Engineer: The target is Halobacterial output domain-containing protein, from unclassified Caldilineaceae.

Target sequence: MPVADGNRQAAARQVLAERLSVVPDSLEFVSEQAVQWSDTSLGCPEPDKAYATVIVPGYRITFQHDGSQYEVHTADETGEDATYPPVSCEGG

Starting binder: HYIYVTFVPDRDTLPFTMTTTDKNGRQLGVAPGTAFLEADGPDRVYRSNVRVEVRGRLREYDLIFTFRRGRIIEVEAKRRPHHQ

Folding the sequences together gives this model.
């Protein structure tokens, strides 16, 4: 069955493709899991950056590339005007 | 260390608590503060200065809180340069 929300997955794919310096179509979708993030880092905090402790509903989207899996973390909204844009980190 | 801010919204002031943690979520420092309204246009912007002890060293930050339509859209922490 195709992915139900193409816009969210497409935004996540683009973010990950940029991080890995690969073409988006080379990323194979694996899974999508609903998550309630505990703060505005969306589970991908970086040292010395600040985040607000507000609950952000969103998703953990997993892709596969070159034998490895990667996650992209999103809020419910993922377009250009999204309050919390998608982020990727290593196993957050 | 990682920086988290919890706040209680108000009209002209924004009381907050800044908490710093290690990568496992263990608290390294906590500092209360109050941010003051600096701009009220398309976005509401509050600014504060806060000092927090991290692993025995005092660190100072300028904090900027940006709200749009009542929702926090960004918290920025700018570390102040070391004073001679």
């Amino acid at each position: 069955m195709p992915v139900a929300d193409g816009n969210r997955q497409a935004a996540a794919r683009q973010v990950l493709a940029e991080r890995l310096s690969v073409v988006p179509d080379s990323l194979e979708f694996v899974s999508e899991q609903a998550v309630q993030w505990s703060d505005t880092s969306l589970g991908c905090p970086e040292p010395d950056k600040a985040y607000a402790t507000v609950i952000v509903p969103g998703y953990r989207i997993t892709f596969q590339h070159d034998g490895s899996q990667y996650e992209v973390h999103t809020a419910d909204e993922t377009g250009e005007d999204a309050t919390y844009p998608p982020v990727s980190c290593e196993g957050g | 260390h990682y920086i988290y801010v919890t706040f209680v919204p108000d009209r002209d002031t924004l009381p907050f608590t800044m908490t710093t943690t290690d990568k496992n979520g263990r608290q390294l420092g906590v500092a209360p503060g109050t941010a003051f309204l600096e701009a009220d246009g398309p976005d509401r912007v509050y600014r504060s200065n806060v000092r927090v002890e991290v692993r025995g060293r005092l660190r100072e930050y300028d904090l900027i809180f940006t709200f749009r339509r009542g929702r926090i859209i960004e918290v920025e922490a700018k570390r102040r340069p070391h004073h001679q």

Analyst: All structures and binding changes here are computed predictions, not measurements.

Engineer: What does F7W do in the binder's first strand?

Analyst: It ranks lower. F7 rests against the target's A52 and V54, whereas the tryptophan design has no reliable bound pose. The larger ring may not fit beside those small side chains.

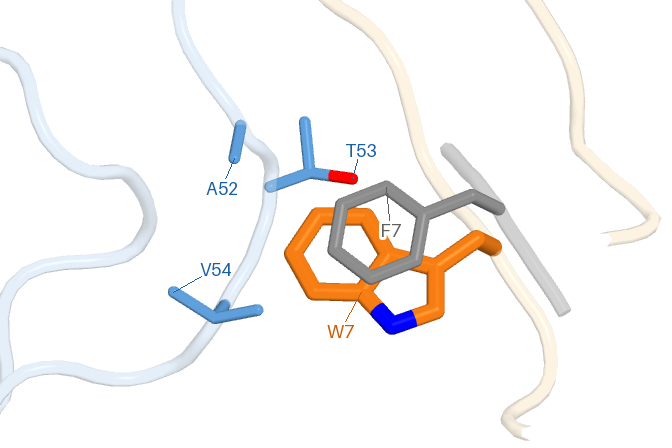
F7W beside target A52, T53 and V54, with the old side chain gray, the new one orange and target residues blue. In every panel, a dashed line is a polar contact in that particular model; only those that persist from model to model count as bonds in the text.

Engineer: And R59K, in the fifth strand?

Analyst: That is predicted to be neutral. Neither side chain keeps a steady contact with the target, so the starting design remains the incumbent.

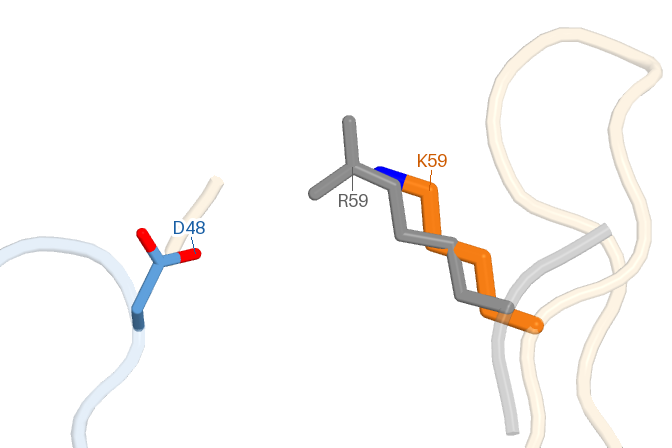
R59K with target D48.

Engineer: How about V5A, in the first strand?

Analyst: The ranking holds level, so it isn't kept. Either residue pairs with target Y51 and T53 through backbone hydrogen bonds, which need no particular side chain. Binder I3 adds a backbone bond to target K49, and binder V75 reaches target Y51, without evident benefit.

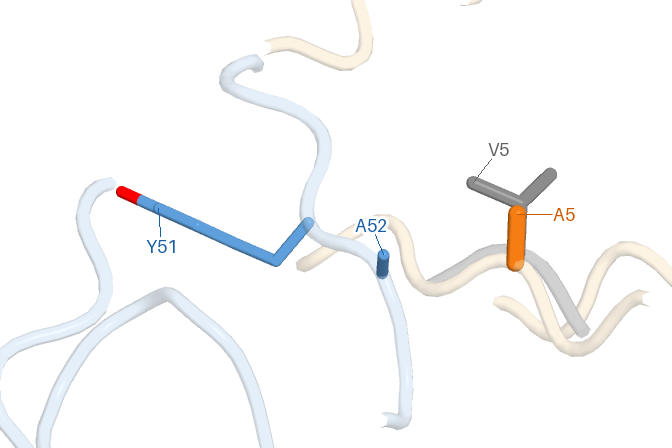
V5A with target Y51 and A52.

Engineer: What about R59F, I72L and A77G together?

Analyst: Predicted binding is weaker, and the pose becomes uncertain. In the sixth strand, I72 normally lies against target A52 and V54 and hydrogen-bonds to Y84 through the backbone, while binder A77 grazes target A50. Altered packing or a strand loosened by glycine could be responsible, but the mutations can't be separated.

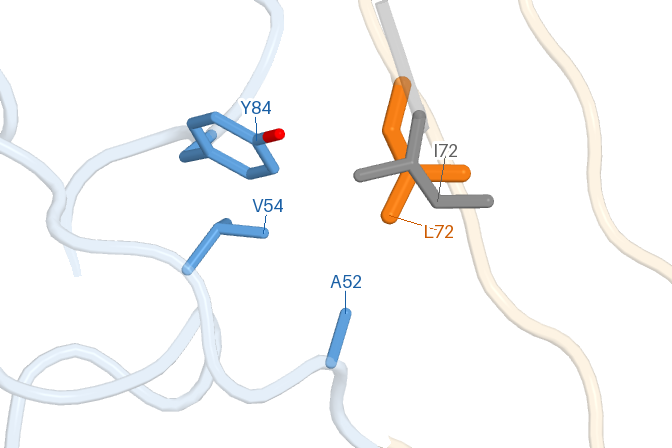
I72L with target A52, V54 and Y84.

Engineer: Does Y4F matter, in the first strand?

Analyst: Predicted affinity is essentially unchanged. Both rings sit against the target's D39, Y51 and T53, suggesting that the hydroxyl is dispensable.

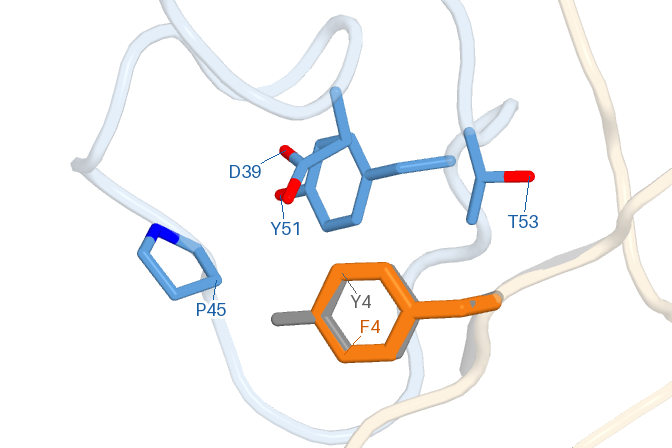
Y4F with target D39, P45, Y51 and T53.

Engineer: And I73T, in the sixth strand?

Analyst: It ranks about the same. Threonine leans on target T83 just as isoleucine does, so this spot seems to accept some polarity. The incumbent stands.

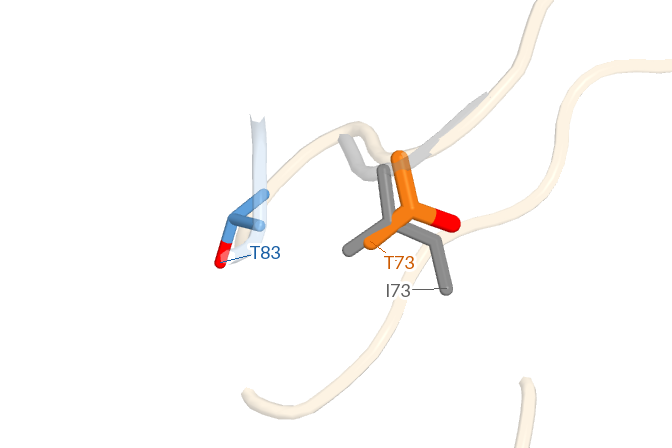
I73T with target T83.

Engineer: What happens with H1K, Y4R and V5H?

Analyst: The design ranks far lower, with no dependable pose. In the incumbent, H1 hydrogen-bonds to target D48, Y4 supplies ring packing, and V5 pairs with the target's strand. Changing all three may unsettle that stretch, though none can be singled out.

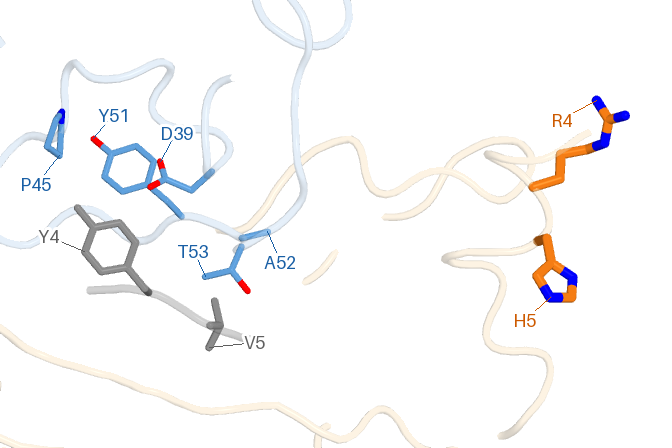
Y4R and V5H, overlaid on the earlier design's pose, with target D39, P45, Y51, A52 and T53.

Engineer: And I3W, V5L and T6Y, along the first strand?

Analyst: Together they are predicted to be neutral and aren't kept. W3 retains the contacts with target D48, A50 and Y51, and adds packing and a backbone bond with K49. L5 preserves the strand pairing, but Y6 only brushes target T53, to which T6 hydrogen-bonds. Gains and losses may cancel.

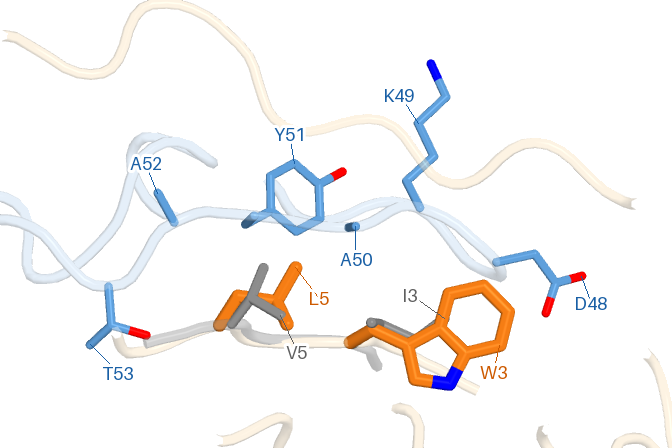
I3W and V5L with target D48 through T53.

Engineer: How does F7M fare?

Analyst: The ranking barely moves. Methionine keeps the contact with target A52 but loses V54. A flexible hydrophobic chain apparently fits where the rigid bulk of tryptophan does not.

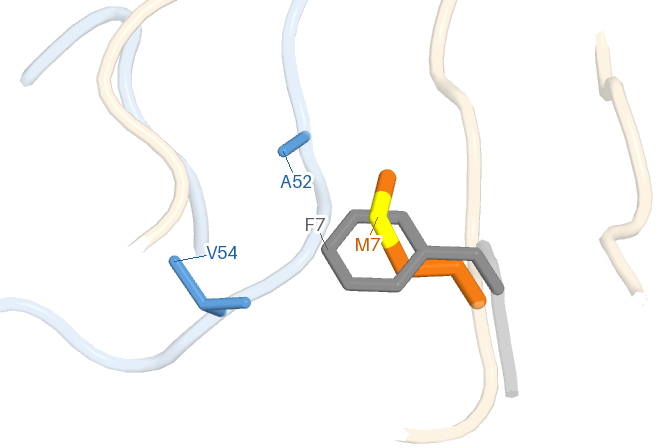
F7M with target A52 and V54.

Engineer: What about I72K, I73V and A77S, all in the sixth strand?

Analyst: The set is predicted to be deleterious, and no convincing pose emerges. Lysine would bring a charge to the nonpolar patch at target A52 and V54. That is a plausible cause, but the other mutations may contribute.

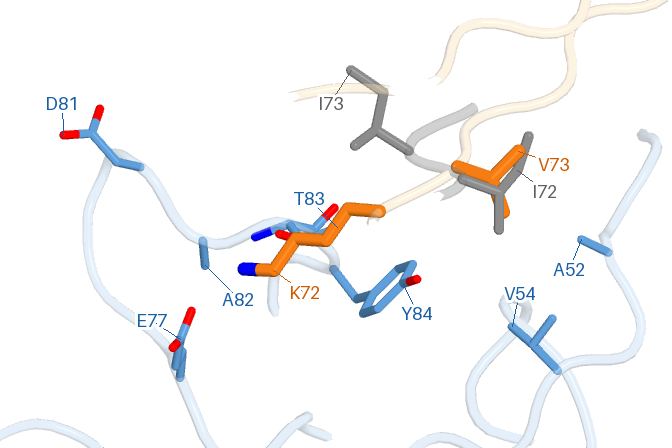
I72K and I73V, overlaid on the earlier design's pose, with target A52, V54, E77 and D81 through Y84.

Engineer: And I72P alone?

Analyst: It ranks level with the incumbent, still the starting design. Proline often disrupts strands, yet here it preserves both the packing against target A52 and V54 and the backbone bond to Y84.

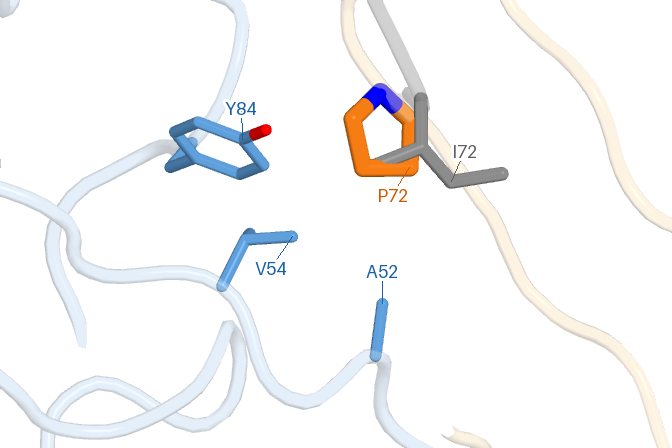
I72P with target A52, V54 and Y84.

Engineer: What does V75I do, further along that strand?

Analyst: Predicted binding is stronger, and this becomes the incumbent. Both residues cover the target's A50 and A52. Alanines leave room for a partner, so isoleucine's extra carbon probably fills the space more snugly.

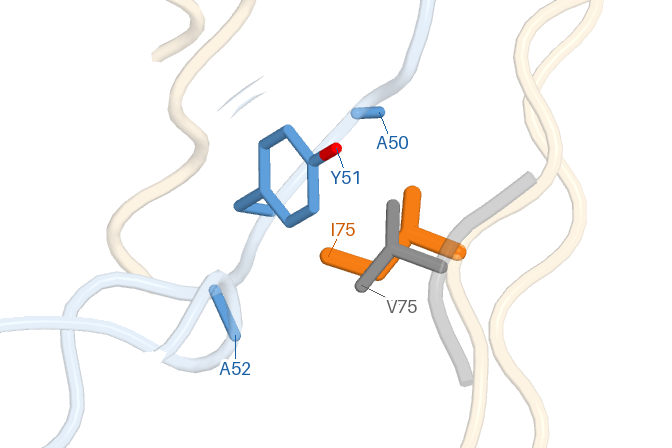
V75I with target A50, Y51 and A52.

Engineer: And P15T, in the second strand?

Analyst: It ranks higher and is carried forward with V75I. Neither residue has a steady target contact, and binder T6 merely trades its hydrogen bond to target T53 for packing. The contacts don't explain the gain, though restoring a backbone NH might steady the binder's sheet.

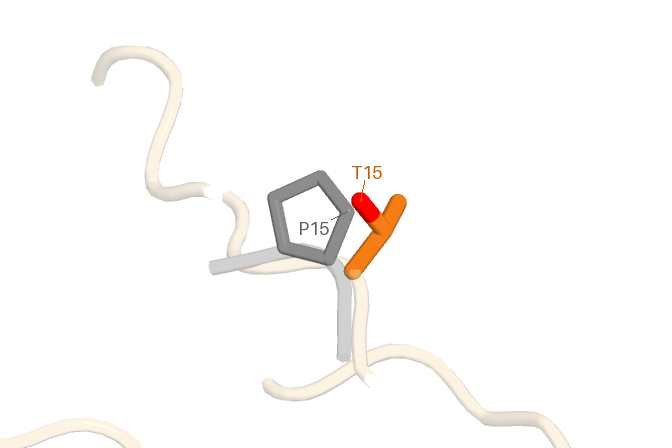
P15T, with no target residue close enough to be drawn.

Engineer: How about F7H, I72P and I75R together?

Analyst: Predicted affinity is far lower. H7 only skims target A52 and V54, and R75 keeps A50 but loses A52. Binder Y4 and I73 also slip off target T53 and T83, respectively. P72 holds its contacts and was neutral alone earlier, so I suspect the polar side chains at 7 and 75, facing a nonpolar patch.

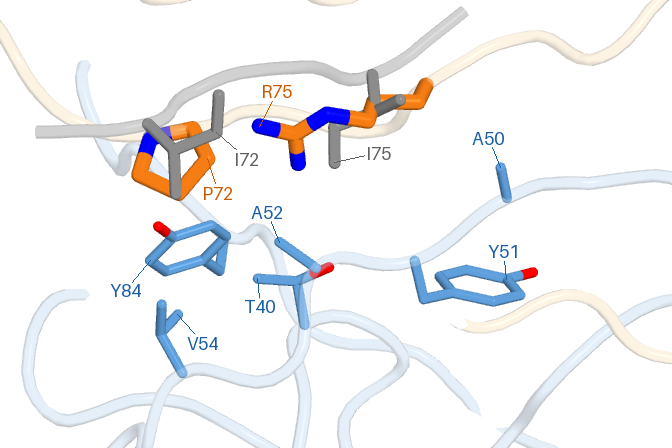
I72P and I75R with target T40, A50, Y51, A52, V54 and Y84.

Engineer: What does Y4K do?

Analyst: It ranks lower than the incumbent. Lysine forms a salt bridge with target D39 but gives up the packing against Y51 and T53. Since phenylalanine was tolerated, the ring seems to be worth more than the charge pair.

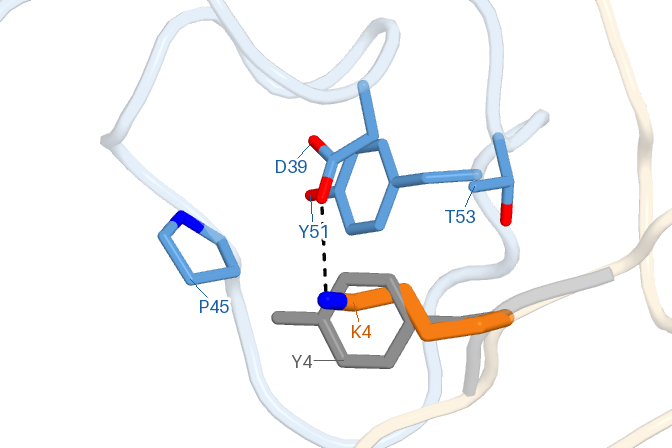
Y4K with target D39, P45, Y51 and T53.

Engineer: And Y2F, V5L and I73E?

Analyst: Predicted binding is about the same, so the incumbent stays. F2 still lies along the target's loop at P45, E46 and P47, L5 keeps the backbone pairing, and E73 still meets target T83. Binder Y4 loses touch with target T53 at no apparent net cost.

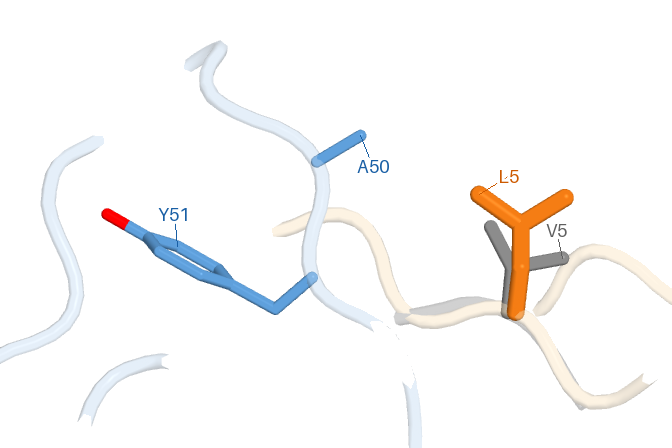
V5L with target A50 and Y51.

Engineer: What about V5A on the current incumbent?

Analyst: It is again predicted to be neutral and is left out. The backbone pairing with target Y51 and T53 survives, although another hydrogen bond to T53 goes, as does binder Y4's packing there.

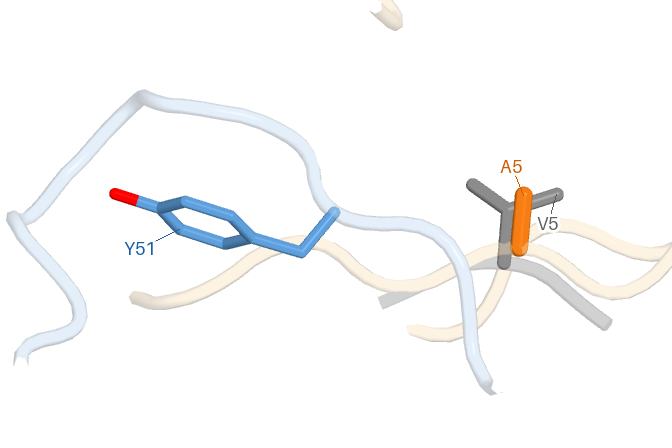
V5A with target Y51.

Engineer: And T6A, T15S and I73L together?

Analyst: The design ranks higher and becomes the incumbent. A6 has only a glancing contact with target T53, S15 has no steady contact, and L73 takes over against target T83. Binder F7 shifts from target A52 to V54. The strands may settle into a better fit, but no single mutation can take the credit.

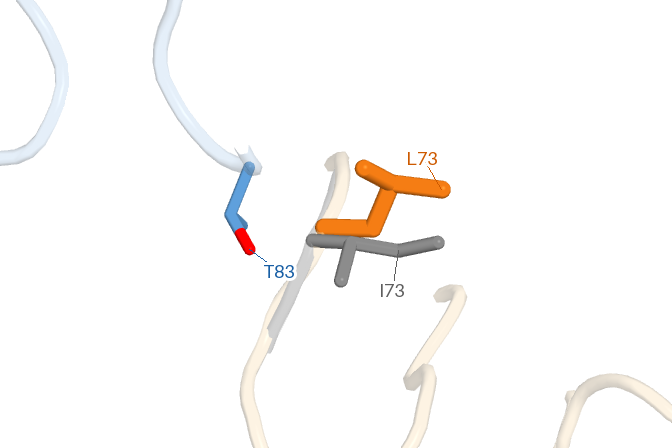
I73L with target T83.

Engineer: Which design is best overall?

Analyst: That one, carrying T6A, P15S, I73L and V75I relative to the start. It ranks far higher than the starting design, and its interface is predicted with confidence.

Final binder: HYIYVAFVPDRDTLSFTMTTTDKNGRQLGVAPGTAFLEADGPDRVYRSNVRVEVRGRLREYDLIFTFRRGRILEIEAKRRPHHQ

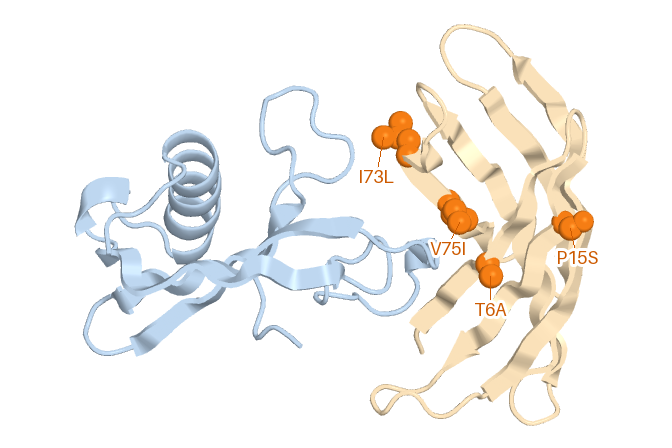
The final complex, with the target pale blue, the binder pale orange and side chains that differ from the start as orange spheres.

Engineer: So what does this target want from a binder?

Analyst: The predictions favor a strand that pairs with target Y51 and T53 through the backbones of binder positions 3 and 5, with alanine, valine or leucine all acceptable at 5. They favor a ring at binder position 4, against target D39, Y51 and T53, and both rings tried at position 2 fit the P45 to P47 loop.

The target's A50, A52 and V54 appear to want nonpolar cover of the right size: phenylalanine or methionine at binder position 7, isoleucine or proline at 72, and isoleucine over valine at 75. Position 73 is more permissive. In the final model, binder R71 also forms a salt bridge with target E77 and a hydrogen bond to T83, though no mutation tests it. Away from the interface, threonine is favored over proline at 15, and the best design has serine there.

The predictions argue against tryptophan at 7 and against trading the ring at 4 for a charge. Polar or charged side chains at 7, 72 and 75 also look unfavorable, although that evidence comes only from combined mutations.